# Reshaping a nanobody against a DnaD domain protein

The target was a DnaD domain protein from Eubacteriales, possibly a single domain of it: MYSKVIEFYLKKINSTASFSEVKLIDSYIDEMEEDLIIEAMNITIKNNKANTRYATRYIKAILDNWLNENITTLKQYRSKGGEQNARDEPTKRSFKKGYGTKI

The starting nanobody, numbered sequentially along its chain, was: QVQLQESGGGLVQPGGSLRLSCAASGLISNVILMSWYRQAPGKERELVATTFFGDGNTQYADSVKGRFTISRDNAKNTVSLQMNSLKPEDTAVYYCNLYIYLRRAIEEYWGQGTQVTVSS

All structures and binding changes described here were computed predictions, not measurements.

## CDR2 and the CDR3 tyrosine at position 101

In round 1, the binder was changed by G54F + Y101F, and predicted binding was severely impaired. In the starting design, the first baseline, Gly54 made a backbone hydrogen bond to target Glu7, while Tyr101 lay against target Ser3 and Asp26 and hydrogen-bonded to the latter. The variant could not be placed reliably on the target. Added bulk at 54 or the missing hydroxyl at 101 may have been responsible.

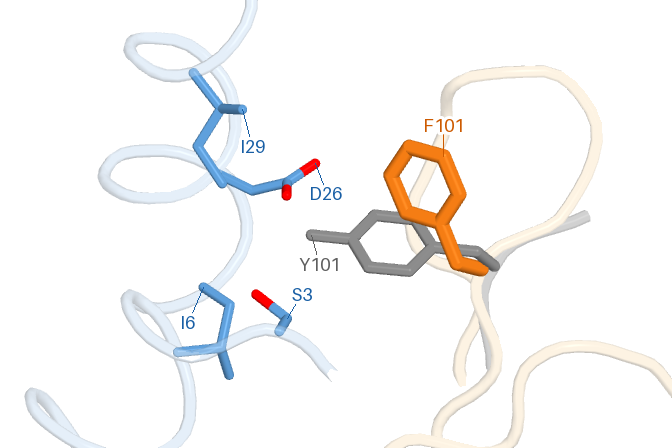
Y101F laid onto the earlier pose, with the old side chain gray, the new one orange, and target Ser3, Ile6, Asp26 and Ile29 blue. Here and below, any dashes link polar atoms that lie close in one sampled model; a bond that most other predictions lack is treated as absent in the text.

Round 2's variant, N57S + Q59E + Y101D, showed a large loss in predicted affinity. Binder Gln59 had rested on target Lys11, which Asn57 only grazed. No dependable pose emerged to reveal new contacts. Aspartate at 101 might have been repelled by target Asp26, but the three swaps could not be judged separately.

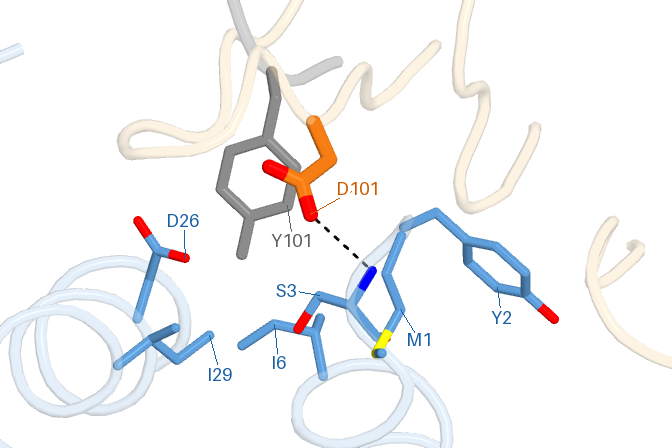
Y101D, with target Ser3, Ile6, Asp26 and Ile29.

When F52N was introduced in round 3, the modelled complex was far weaker. Binder Phe52 had packed against target Glu7, Leu10 and Lys11, and without it the pose became uncertain. A phenyl ring can cover both a leucine and the carbon stems of charged side chains, which a small, polar asparagine probably could not do.

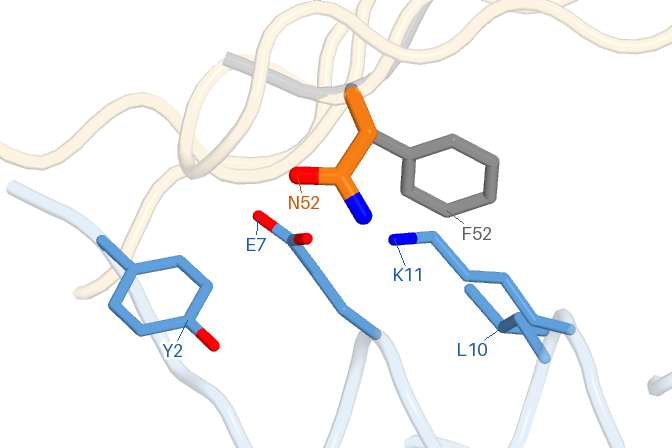
F52N laid onto the earlier pose, with target Tyr2, Glu7, Leu10 and Lys11.

Following G54S + N57E + E108Q in round 4, the binder was predicted to bind more tightly. Ser54 hydrogen-bonded to target Glu7, as the glycine backbone had, and Gln108 kept the glutamate's contact with target Phe19. Where Asn57 had only brushed target Lys11, Glu57 packed against it and formed a salt bridge. Binder Gln59 eased off that lysine, and Ile106 gained contact with target Val22. The new charge pair was a plausible contributor, though it was not isolated. This variant became the baseline.

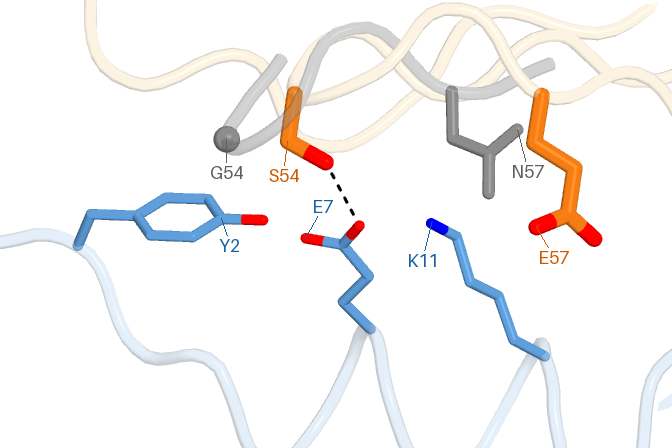
G54S + N57E, with target Tyr2, Glu7 and Lys11.

The prediction for I32T + D55N + Q59L in round 5 was greatly impaired binding. The pose shifted: Thr32 met target Tyr2 where Ile32 had met Ile6, and Leu59 settled on target Leu10, which glutamine had scarcely reached. Neutral Asn55 lost the aspartate's salt bridge to target Lys11. The new packing apparently did not repay the loss of a hydrophobic contact and a charge pair.

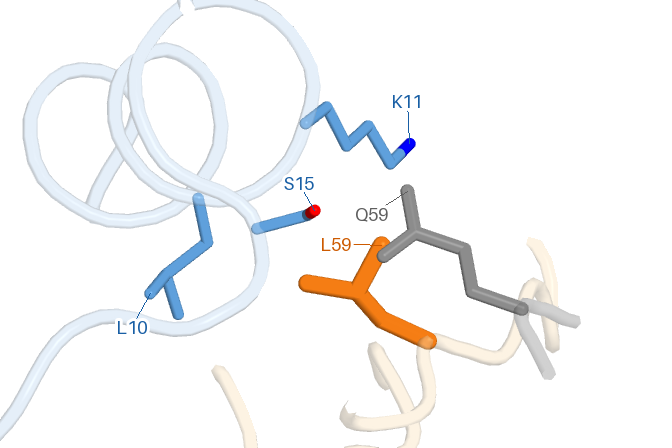
Q59L, with target Leu10, Lys11 and Ser15.

## CDR3 and its neighbours along the target's helices

Round 6 changed the binder by D55W + I106L, and computed binding suffered. Trp55 lay against target Lys4, giving up the salt bridge to Lys11. Leu106 kept target Phe19, Val22 and Asp26, but exchanged Ile6 for Lys23 and lost a backbone hydrogen bond to Asp26. Binder Phe52 also came off target Leu10, so the cost may have been spread over both loops.

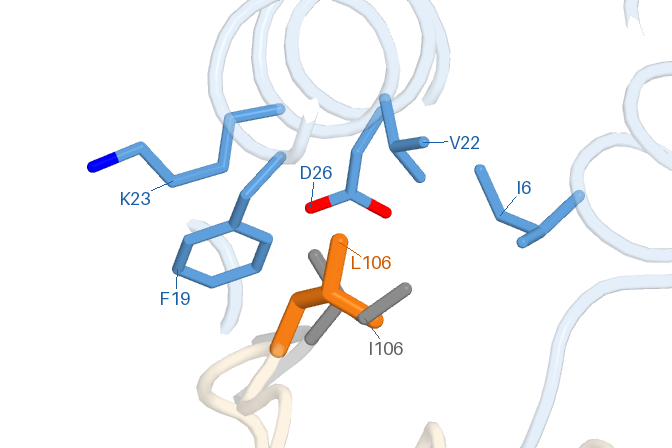
I106L, with target Ile6, Phe19, Val22, Lys23 and Asp26.

Variant Y99K + I106T, modelled in round 7, showed a steep drop in expected affinity. Binder Tyr99 had covered target Leu10, Phe19 and Val22, whereas Lys99 merely skimmed target Ala17. Thr106 retained only target Val22 from the isoleucine's broad footprint. Charged and polar side chains seemed poorly suited to this hydrophobic patch.

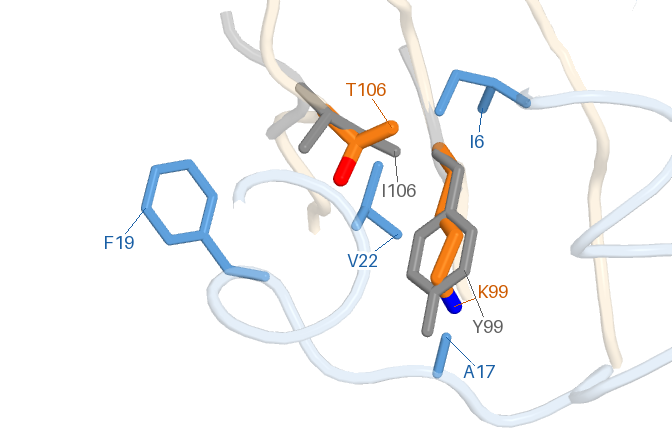
Y99K + I106T, with the old binder laid onto the new pose beside target Ile6, Ala17, Phe19 and Val22.

With Y101T + E107G + Q108E in round 8, the predicted complex was weaker. Thr101 hydrogen-bonded to the backbone of target Met1, abandoning the tyrosine's contacts with target Ser3 and Asp26. Binder position 107 still grazed target Phe19, and 108 still rested on it. The lost contacts, a more flexible backbone at 107 or the restored charge at 108 could each have mattered.

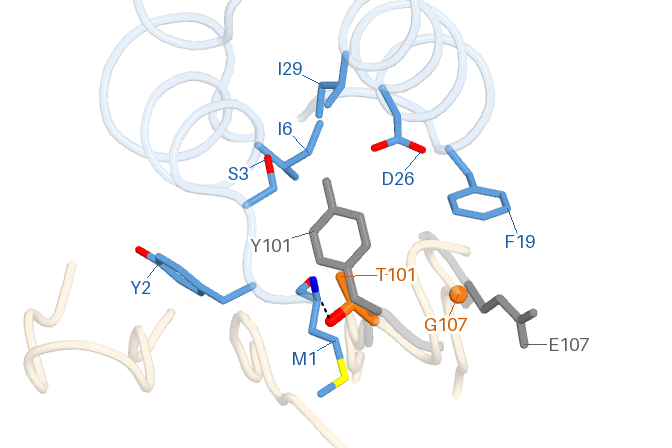
Y101T + E107G, with target Met1, Ser3, Phe19 and Asp26.

After D55W + Q59Y + Y99V in round 9, the binder was expected to hold the target less tightly. Trp55 lost the salt bridge and spread over target Glu7, Leu10 and Lys11, while binder Phe52 left Glu7 and Lys11. Tyr59 reached target Thr16, but the small Val99 kept only Phe19 of the target's hydrophobic patch. The added rings apparently could not make up for what was lost.

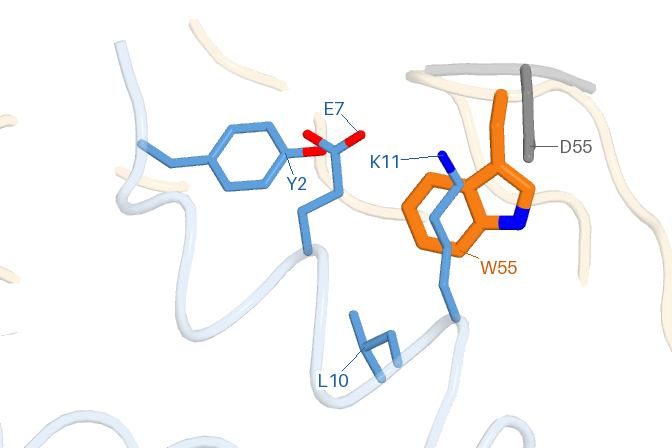
D55W, with the old binder laid onto the new pose beside target Glu7, Leu10 and Lys11.

For V31A + S54G + Y101M, round 10 predicted much poorer binding. In the baseline, Val31 had lightly touched target Tyr2, while Ser54 and Tyr101 had hydrogen-bonded to target Glu7 and Asp26, respectively. The swaps removed both hydroxyl groups, but with no trustworthy pose the cause remained unclear.

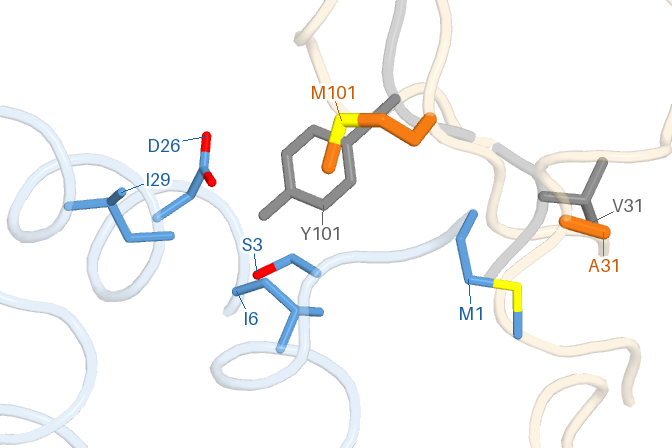
V31A + Y101M, with target Met1, Ser3, Ile6 and Asp26.

In round 11, the binder was changed by Y99W alone, and predicted binding was enhanced. Trp99 kept the tyrosine's contacts with target Leu10, Phe19 and Val22 and added Ser18. Binder Ile32, Leu33 and Leu47 gained target Glu7, Leu10 and Ser15, respectively, although Phe52 and Ile106 gave up some packing. The larger indole ring probably covered the hydrophobic patch more fully, consistent with the losses in variants carrying lysine or valine here. Trp99 joined the baseline.

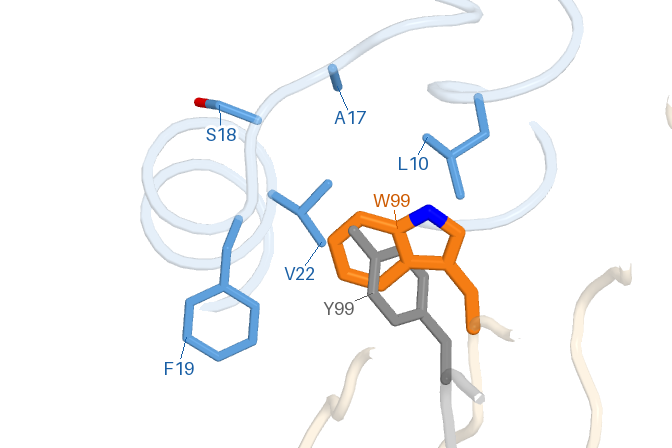
Y99W, with target Leu10, Ser18, Phe19 and Val22.

Round 12's variant, D55H + Y101M + E107V, suffered a large loss in computed affinity. His55 lay against target Glu7 and Lys11 without the salt bridge, and Met101 kept target Tyr2 but lost the hydrogen bond to Asp26. Val107, like the glutamate, hardly reached target Phe19, while binder Ile32 and Leu33 lost their packing. Removing the like-charge pairing of binder Asp55 and target Glu7 evidently did not offset these changes.

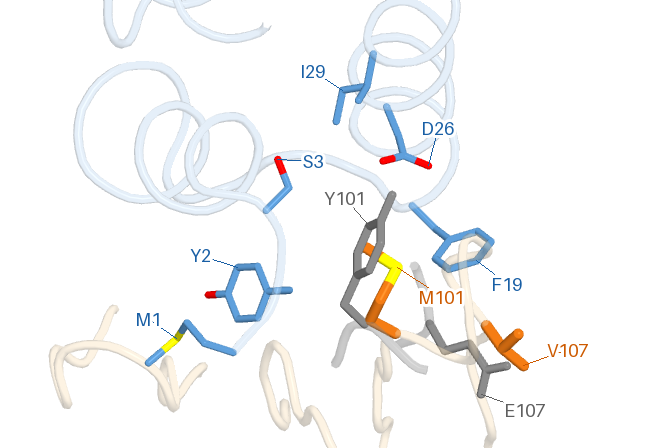
Y101M + E107V, with target Tyr2, Phe19 and Asp26.

## The middle of CDR3 and the CDR1 contacts

When I106V was introduced in round 13, the modelled complex was about as tight as before. Valine is one carbon smaller than isoleucine but similarly branched, and it touched the same target residues, Val22, Lys23 and Asp26. The extra carbon seemed dispensable, and the baseline stayed as it was.

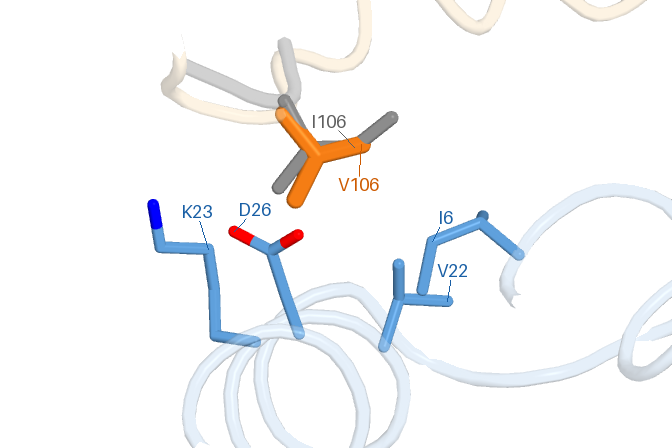
I106V, with target Ile6, Val22, Lys23 and Asp26.

Following R103G + I106V in round 14, the binder was predicted to bind more tightly. Neither arginine nor glycine at 103 made lasting contact with the target. Val106 kept its packing and added a backbone hydrogen bond to target Lys23, while binder Tyr101 lost its bond to target Asp26. Since I106V alone had been neutral, the gain pointed to R103G, by itself or together with valine. Glycine may have let the loop adopt a better-fitting shape. Both swaps entered the baseline.

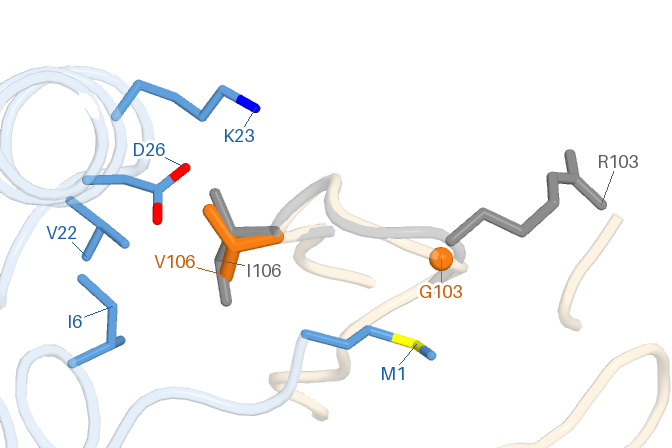
R103G + I106V, with target Met1, Val22, Lys23 and Asp26.

The prediction for I32L + Q108G in round 15 was sharply impaired binding. Leu32 kept target Glu7 but moved from Ile6 to Leu10, which binder Leu33 vacated. Gly108 had no side chain to lay on target Phe19, and binder Val106 lost its packing on target Lys23 and Asp26. Altered branching at 32 or a looser backbone at 108 might have disturbed the wider fit.

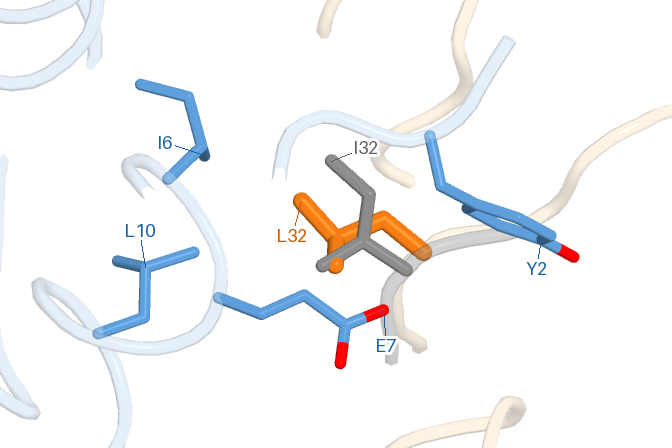
I32L, with target Tyr2, Ile6, Glu7 and Leu10.

Round 16 changed the binder by Y101T, with essentially no net effect on predicted binding. Tyr101 had rested on target Tyr2 and Ser3, whereas Thr101 found no stable partner. Binder Gly103 gained a backbone-to-backbone hydrogen bond with target Met1, and Val106 shifted its packing from target Val22, Lys23 and Asp26 to Ile6. The ring thus appeared replaceable in this version of the loop, but the swap was not kept.

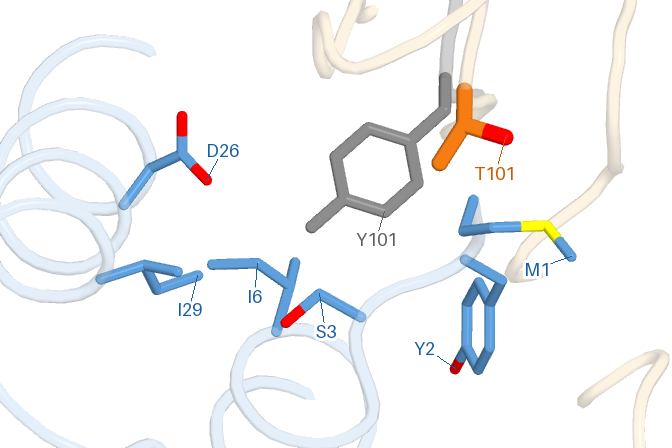
Y101T, with target Met1, Tyr2, Ser3 and Ile6.

Variant F53V + Y101T, in round 17, showed a loss in predicted affinity. Thr101 only brushed target Ser3, and binder Val106 lost its hydrogen bond to target Lys23. Because Y101T alone had been tolerated, F53V was implicated, at least in this pairing. Neither residue at 53 steadily touched the target, so direct contacts did not explain its effect; the phenylalanine may have supported the binder's own loops.

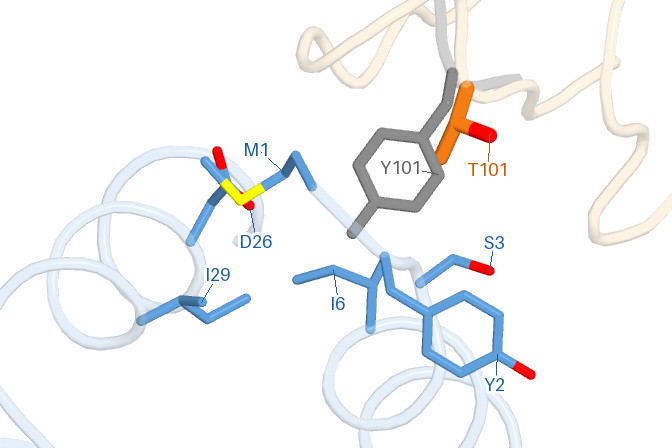
Y101T, with target Tyr2, Ser3, Asp26 and Ile29.

With L33S + Y101T in round 18, the computed strength of the complex was little different. Ser33 barely reached target Leu10, on which leucine had packed, and Thr101 left target Tyr2 and Ser3 for a glancing contact with Met1. Binder Val106 traded packing on target Lys23 for Ile6, and Gln108 came off target Phe19. The Leu33 contact seemed inessential, and the baseline was retained.

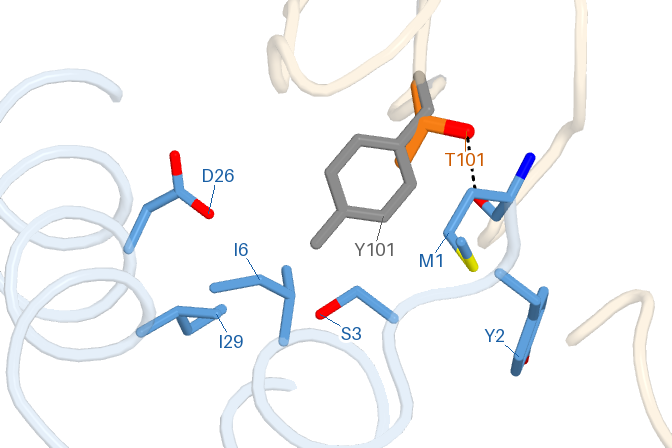
Y101T, with target Met1, Tyr2, Ser3 and Asp26.

After L102V in round 19, the binder was expected to bind about as tightly as the baseline. Neither side chain engaged the target consistently, which probably explained the tolerance. Binder Val106 lost its hydrogen bond to target Lys23, and Gln108 its packing on target Phe19, at no evident cost. The swap was not carried forward.

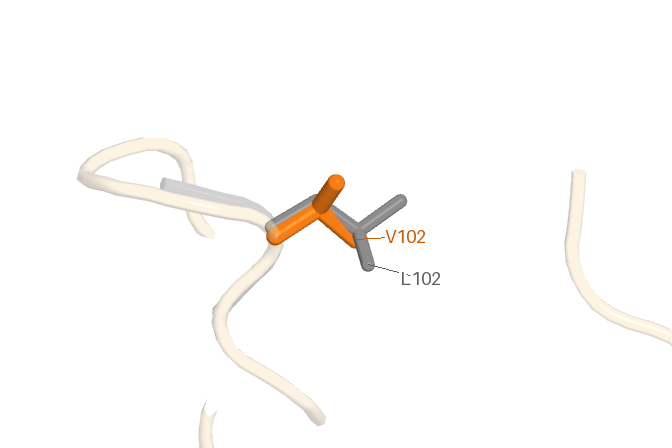
L102V, with no target residue near enough to be drawn.

## The interface as a whole

The best design came from round 14 and carried G54S + N57E + Y99W + R103G + I106V + E108Q. Its interface was modelled with confidence, and its predicted binding was far better than that of the starting nanobody.

Its sequence was: QVQLQESGGGLVQPGGSLRLSCAASGLISNVILMSWYRQAPGKERELVATTFFSDGETQYADSVKGRFTISRDNAKNTVSLQMNSLKPEDTAVYYCNLWIYLGRAVEQYWGQGTQVTVSS

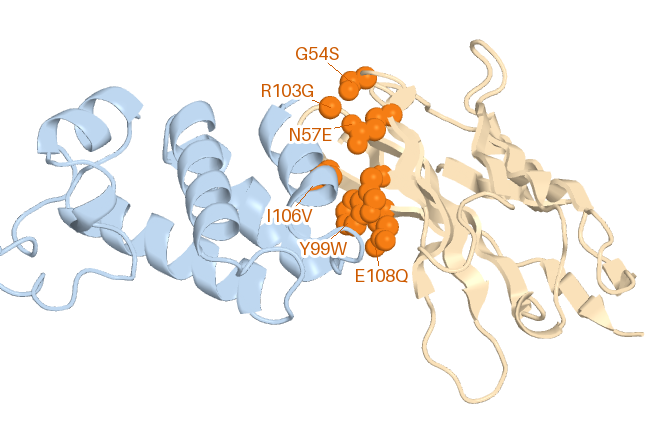
The final complex, with the target pale blue, the binder pale orange and the side chains that differ from the start as orange spheres.

The predictions favored two aromatic anchors, each supported by a single swap. Binder position 99 did best with tryptophan, spread over target Leu10, Ser18, Phe19 and Val22, and position 52 with phenylalanine against target Glu7, Leu10 and Lys11. Branched hydrophobic residues flanked them: Ile32 on target Ile6, and valine or isoleucine at 106 on target Val22, Lys23 and Asp26.

Around this core, the favored design paired acidic Asp55 and Glu57 with target Lys11, Ser54 with target Glu7, and Gln59 with the backbone of target Lys11, although these positions were only changed in combinations. Binder Arg104 formed a salt bridge with target Asp30 but was never varied. Away from direct contact, the predictions preferred glycine at 103 and phenylalanine at 53, while positions 33, 101 and 102 tolerated smaller residues in the final background. They argued against small or polar replacements for either aromatic anchor and, less directly, against removing the negative charge at 55 or the isoleucine at 32.